Side chains at the interface of a minibinder and a DUF2452 protein

The target is a DUF2452 domain-containing protein from Protostomia, possibly just one domain of it: MGVQLVNSHLTNKANDSNDLVELAQQIQMADTFVHATAKNKLTAIAEQIKALQEQAKNVLEEARLNSDLHHAACNMVKKPGAIYYLYKRPSGQKYLSLLSPQEWGSSCPHTFIGGYRLEVDQSWTPVENISEKDNESELMDKILHSGLALTNT

The starting design is a minibinder of 86 residues: SNFSKADRRALRDFGYFMSRLEGPLRQLEDIEKEGPEAEFFVRASRREMFDLADFIYEEWLEYYRGHLSERALRILREMHERVMRH

The site runs along a helical stretch of the target, where L42, I45, I49, L52, A56, V59, L60 and A63 form a hydrophobic stripe bordered by polar residues such as K41, Q55 and R64. A small patch around target D121 adjoins it. The binder lays its first two helices along the stripe. Every structure and every effect on binding described here comes from computation, not measurement.

What does R9Q/I31E/W60M do to the starting design? Binder R9 hydrogen-bonds to the backbone of target D121, I31 rests against target K41 and L42, and W60 meets target V59. The mutant is disfavored by the calculation and has no reliable bound structure. Putting a charge on the hydrophobic stripe is a plausible cause, though any of the three substitutions could contribute.

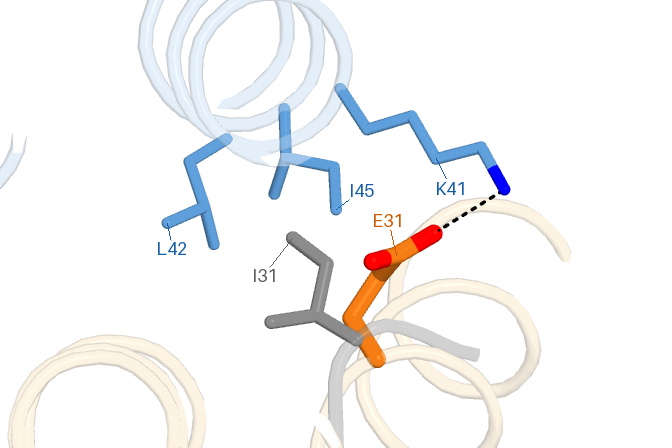
I31E beside target K41, L42 and I45, with the old side chain gray, the new one orange and target residues blue. The close-ups each come from a single predicted structure, whose polar contacts are dashed; the text goes by what most predictions agree on, which may be fewer bonds.

How about F17K/E37D? Binder F17 lies against target Q55 and A56, while E37, in a loop, only grazes target T32. Predicted binding is reduced. The mutant cannot be placed with confidence, but trading an aromatic ring on the stripe for a charged lysine seems more consequential than shortening a peripheral acid.

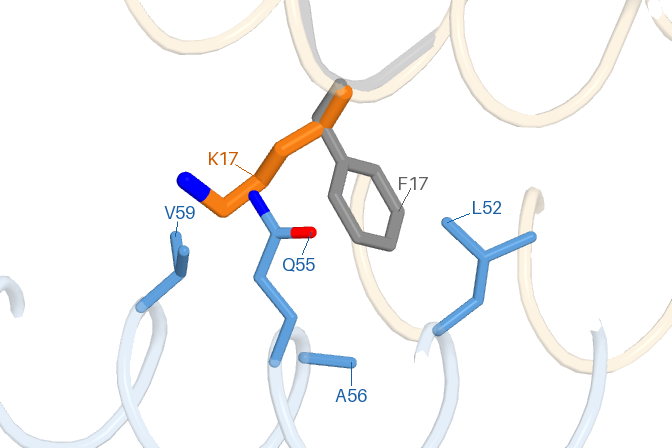
F17K, laid onto the earlier design's pose, with target L52, Q55, A56 and V59.

What happens with D51L/L52F, in the second helix? Binder D51 has no consistent partner, and binder L52 touches the target's L52 and Q53. Predicted binding is essentially unchanged, so the start remains the running best. The phenylalanine also reaches target A56, but hydrogen bonds are both made and broken elsewhere, and the changes may cancel.

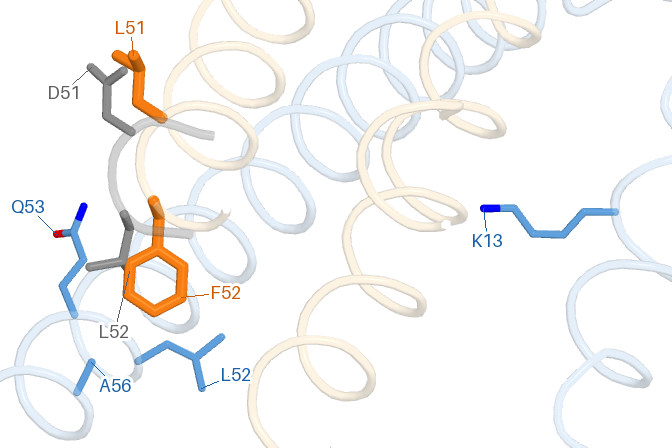
L52F and D51L with target K13, L52, Q53 and A56.

How does E34R/I56E fare? Binder E34 forms a salt bridge with target K41, and I56 sits against target A56 and L60. This mutant is inferior by the score, and its position on the target is uncertain. Both substitutions are suspect: arginine would face another positive charge, and glutamate would have to shed water to lie on a nonpolar surface.

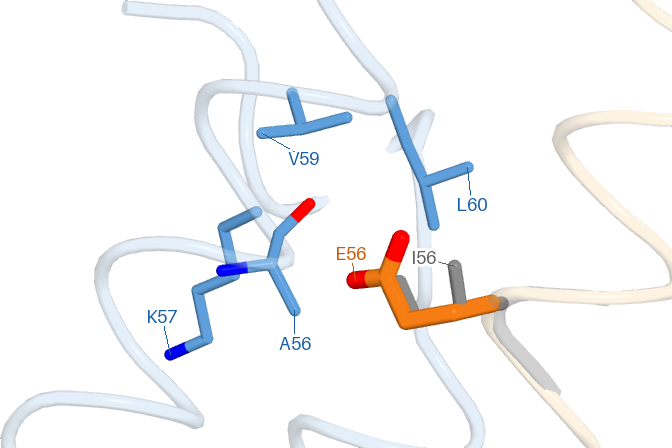
I56E, laid onto the earlier design's pose, with target A56, K57, V59 and L60.

And Q27S/E34Y/I56K? Besides the same salt bridge and hydrophobic contact, this alters binder Q27, which touches target I45 and hydrogen-bonds to target Q48. Predicted binding is reduced, again with no dependable structure. Mutants with either charge at binder position 56 lose ground, suggesting that it needs a nonpolar side chain, although both also give up binder E34.

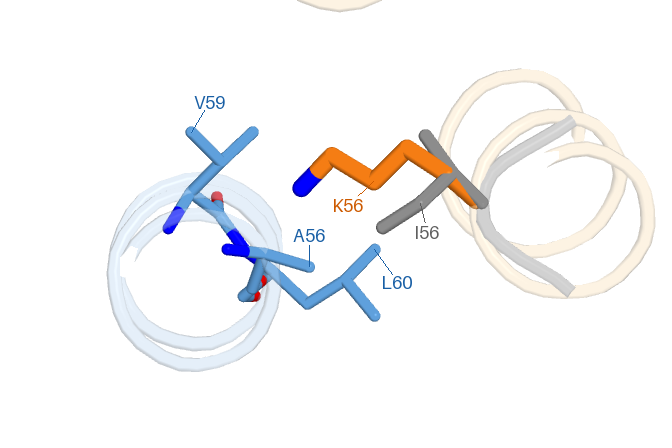
I56K, laid onto the earlier design's pose, with target A56, V59 and L60.

What comes of G35S/M49V? Binder G35 is a loop residue with no regular contact, while M49 lies on target I49 and L52. The modelled interface improves, and this mutant becomes the running best. The serine brushes target A38, and the valine keeps only target I49. The binder shifts, giving up some contacts, bringing its F41 against target Q26 and A30, and leaving its E48 near the like charge of target D19. A compact valine may let the helices settle differently, though its effect cannot be separated from the serine's.

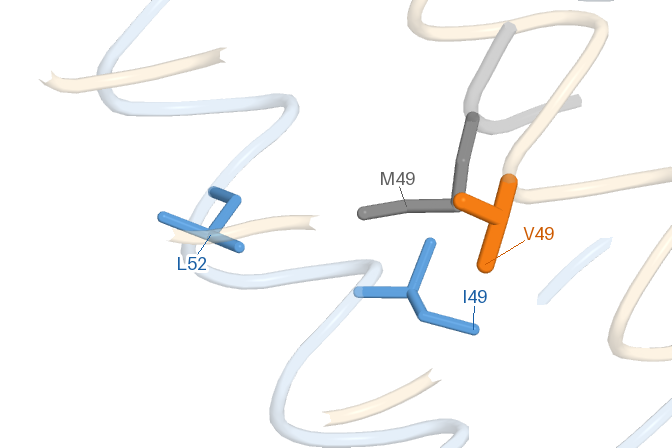
M49V with target I49 and L52.

Where does V49F/D51T lead from there? In the running best, binder V49 touches target I49, and D51 now touches target A14. The modelled interaction gets weaker. Phenylalanine spreads over target I45, I49 and L52, but the threonine finds no partner and binder F41 loses target Q26, I27 and A30. Bulk at binder position 49 may gain local contact at the expense of the fit elsewhere.

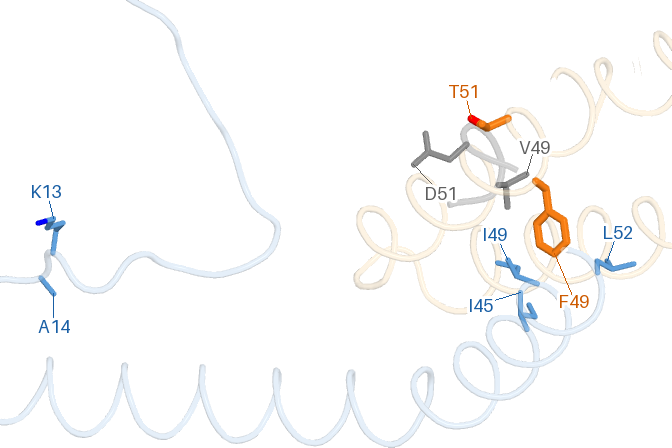
V49F and D51T with target K13, A14, I45, I49 and L52.

What is the effect of K5P/P24L, in the first helix? Binder K5 makes no lasting contact, and P24 only skims target I45 and Q48. The pair is favored by the calculation and is carried forward into the running best. Leucine settles against target I45, Q48 and I49, while the new proline has no steady partner. The added packing may help, as may removing a mid-helix proline, which interrupts backbone hydrogen bonding. Proline is much easier to accommodate at the start of a helix.

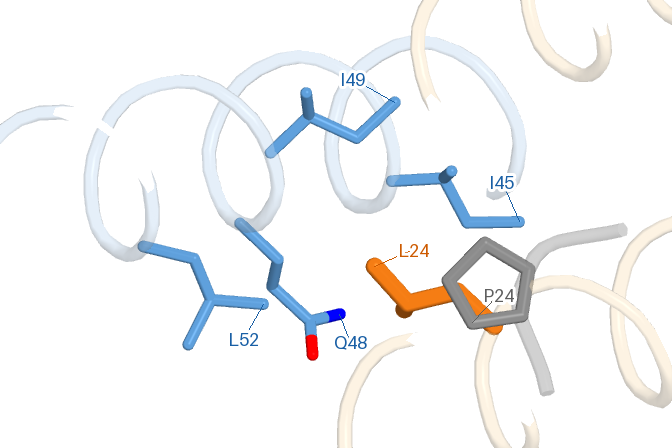
P24L with target I45, Q48, I49 and L52.

What about three aromatics, R9Y/G15Y/I31W? Binder R9 now forms a salt bridge with target E62, G15 has no regular contact, and I31 leans on target K41 and L42. The modelled interface deteriorates. Tryptophan additionally reaches target A38 and I45, but the binder moves and its L24 leaves target I45. Binder Y9 only grazes target E62 and D121, and Y15 finds no partner. The lost salt bridge or crowding by the large ring could be responsible.

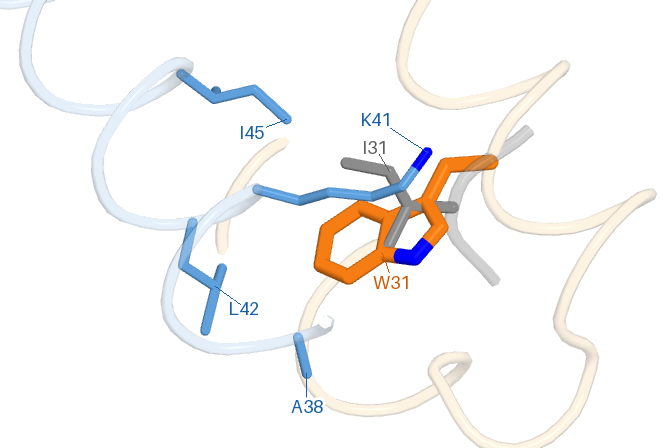
I31W with target A38, K41, L42 and I45.

How does F17V/V42Y compare? Binder F17 now spans target L52, Q55, A56 and V59, whereas V42 scarcely reaches target L42. Predicted binding is reduced. The tyrosine makes fuller contact with target L42, but the new valine retains only a light touch on target A56, and binder I31 and Y63 lose contacts too. Valine is probably too short to cover the surface that the ring occupies.

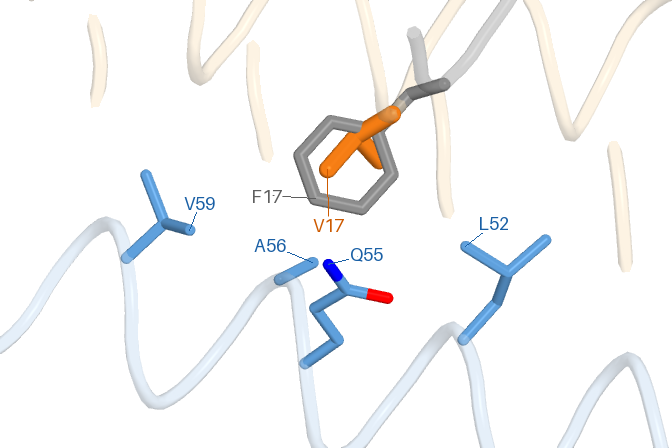
F17V with target L52, Q55, A56 and V59.

Does R20K/I31V make a difference? Binder R20 lies against target L52, and I31 against target K41 and L42. The mutant is about level by the score, and the running best stays. Both new residues keep the same partners, presumably because lysine offers a hydrocarbon stem much as arginine does, and valine preserves isoleucine's branched, nonpolar shape.

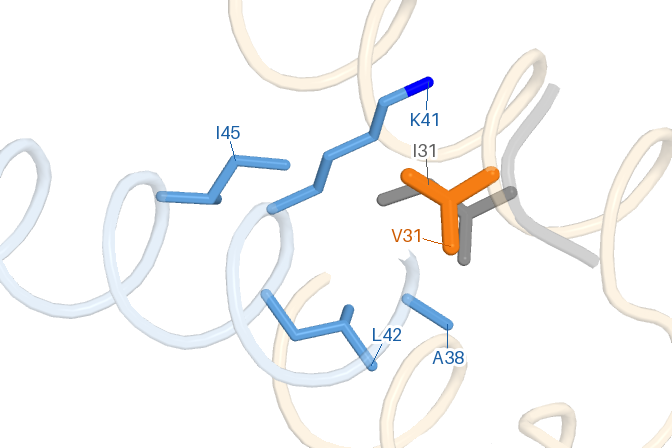
I31V with target A38, K41, L42 and I45.

What follows from R12Y/A38M? Binder R12 has no stable contact, and the binder's loop residue A38 lightly touches target V34 and L42. Predicted binding is much the same, and neither substitution is kept. Methionine rests on target L42, while the tyrosine stays unengaged. Extra contact from a flexible side chain at the rim seems to be worth little.

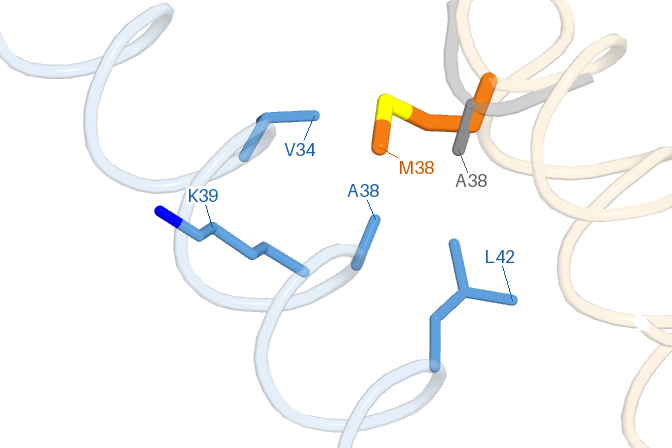
A38M with target V34, A38, K39 and L42.

How does the design respond to L24M/S45Q/Y63I? Binder L24 covers target I45, Q48 and I49; S45 skims target L23, L42 and I49; and Y63 touches target A63 and hydrogen-bonds to its backbone. The modelled interaction is about as strong as before, leaving the running best in place. Methionine trades target I45 for L52. Glutamine meets target L42 and I45 and bonds to the former's backbone, while isoleucine lies on target L60, A63 and R64. The new contacts may simply compensate for the old.

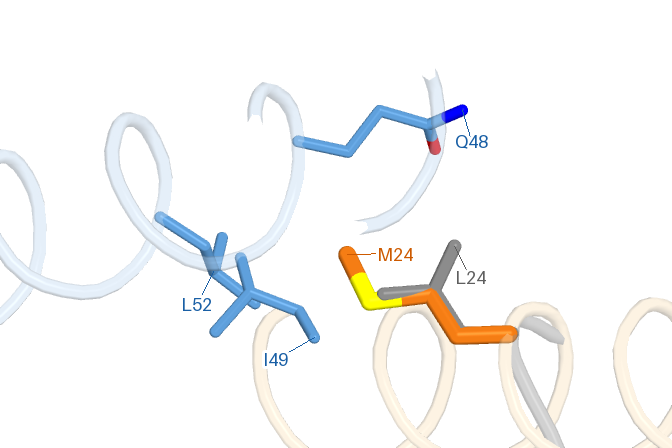
L24M with target Q48, I49 and L52, the old binder laid onto the new pose.

What do the rings of L28F/S45Y bring? Binder L28 sits on target I45, and S45 makes only its glancing contacts with target L23, L42 and I49. The calculation neither favors nor disfavors the pair, which is not carried forward. Phenylalanine keeps target I45 and tyrosine meets target L42 and A46, while binder L24 loses target I49. There appears to be room for larger residues here, but little reward.

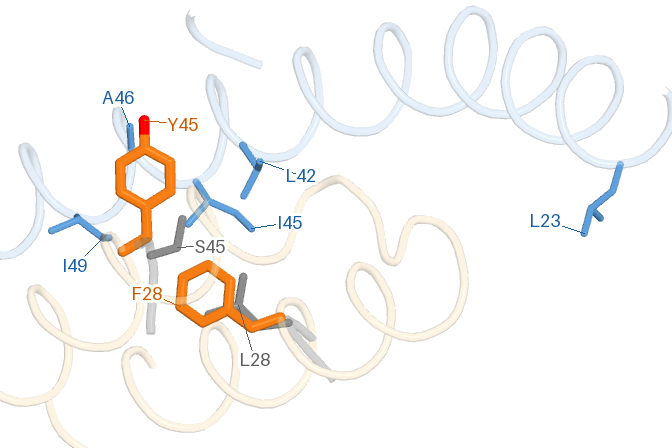
S45Y and L28F with target L23, L42, I45, A46 and I49.

Where does F17H/S35I/D51Y land? Binder F17 covers target L52, Q55, A56 and V59, S35 brushes target A38, and D51 currently has no steady partner. Predicted binding is greatly reduced. The binder shifts, and histidine holds only target V59. Isoleucine rests on target A38, and the tyrosine is unengaged. Together with the lysine and valine mutants, this suggests that binder position 17 needs both size and hydrophobicity, though it is never changed alone.

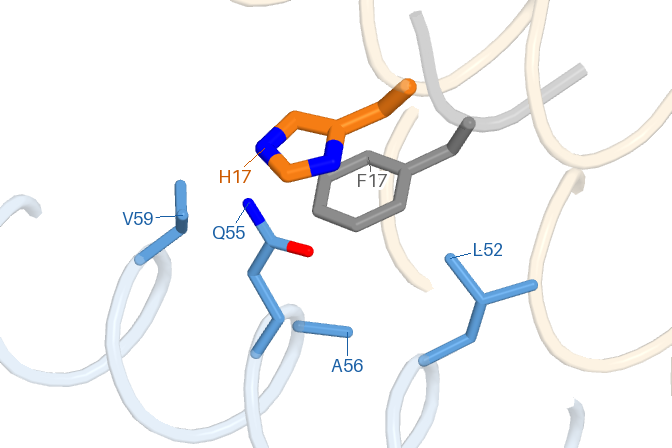
F17H with target L52, Q55, A56 and V59.

What does L11R/F41I/M79S change? Of these binder residues only F41 consistently meets the target, at Q26, I27 and A30. The modelled interface holds roughly steady, and the running best stands. Isoleucine touches target I27 and L42, and the other two positions remain out of contact. A smaller hydrophobic residue apparently serves as well as the ring.

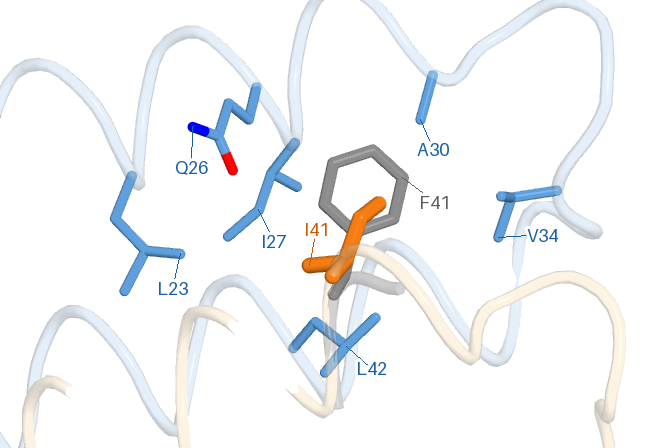
F41I with target L23, Q26, I27, A30, V34 and L42.

And the same substitution within F41I/F55E/Y63E? Binder F41 lies on target Q26, I27 and A30, F55 has no regular contact in the running best, and Y63 engages target A63. Predicted binding is about unchanged, so nothing is kept. Isoleucine meets target I27, A30 and L42. Binder E63 lies along target L60, A63 and R64 and forms a salt bridge with that arginine, but binder E55 comes near target D16. Attraction at one spot may offset repulsion at the other.

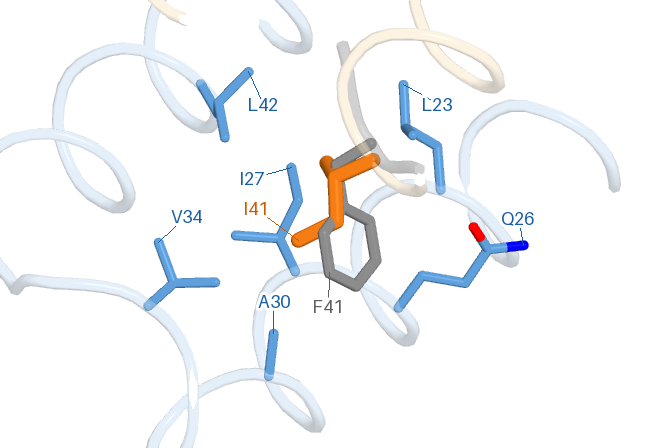
F41I among target L23, Q26, I27, A30, V34 and L42.

How does L21H/E59N/Y63M turn out? Binder L21 touches target L52, E59 touches target L60, and Y63 has its contact and hydrogen bond with target A63. The mutant is comparable by the score and does not replace the running best. Histidine and asparagine keep their predecessors' partners, and methionine lies on target A63 and R64. As with isoleucine and glutamate at binder position 63, the tyrosine's hydrogen bond looks dispensable.

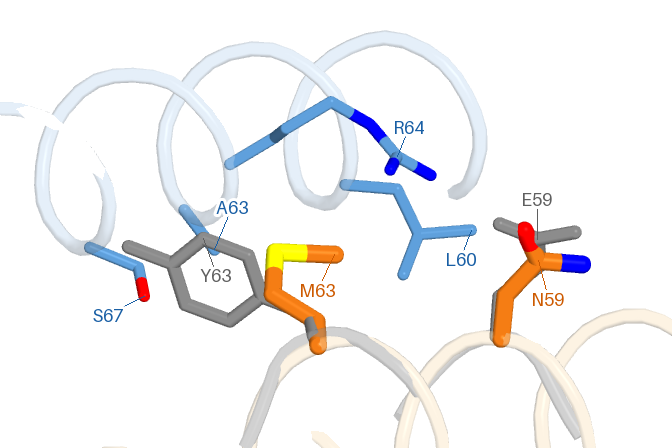
Y63M and E59N with target L60, A63, R64 and S67, the old binder laid onto the new pose.

What happens with L24A/E48F/E59G? Binder L24 covers target I45, Q48 and I49; E48 touches target L20 and I49 close to the negative charge of target D19; and E59 rests on target L60. Predicted binding is greatly improved, making this the running best. Direct contacts do not explain it: alanine only grazes target I45, glycine hardly reaches target L60, and phenylalanine has no consistent partner. Elsewhere, binder A6 and R9 gain contact with target D121, and binder Y16 with target L52. Relief of repulsion near target D19 is one possible reason, but no substitution can be credited alone.

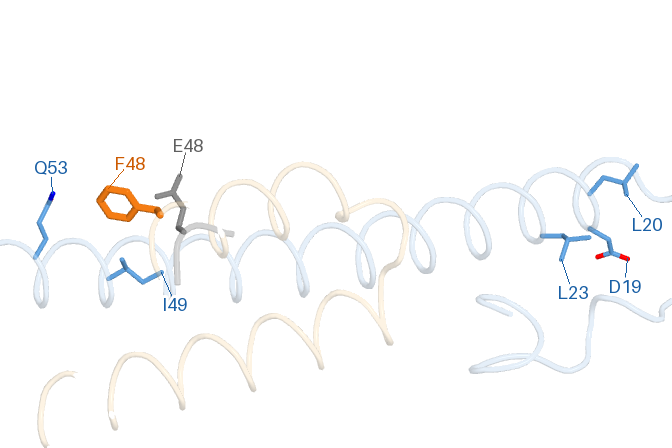
E48F with target D19, L20, L23, I49 and Q53.

That mutant is the overall best, far superior to the start by the score, and differs from it by K5P/P24A/G35S/E48F/M49V/E59G: SNFSPADRRALRDFGYFMSRLEGALRQLEDIEKESPEAEFFVRASRRFVFDLADFIYEGWLEYYRGHLSERALRILREMHERVMRH

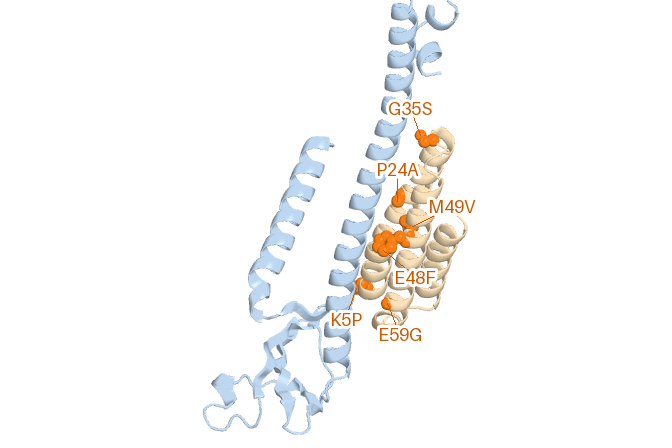
The whole final complex, with the target pale blue, the binder pale orange and side chains that differ from the start as orange spheres.

The predictions favor a binder that covers the target's hydrophobic stripe with nonpolar side chains of the proper size. In the confidently modelled final interface, binder F17 spans target L52, Q55, A56 and V59, and a large hydrophobic ring looks best there. Binder I56 and W60 continue the cover over target A56, V59 and L60, while binder L28 and L52 meet target I45 and L52, respectively. Compact, branched residues are preferred at binder position 31, against target K41 and L42, and at position 49, against target I49. At the ends of the site, binder E34 and R9 form salt bridges with target K41 and D121.

Binder positions 41, 45 and 63 tolerate varied side chains, and position 24 does well in the calculation with a helix-friendly residue, even a small one. The predictions argue against charge at binder positions 17, 31 and 56, smaller residues at 17, bulky rings at 31 and 49, and giving up either salt bridge, and possibly against an acid near target D19. Because every mutant combines substitutions, each of these preferences remains an inference.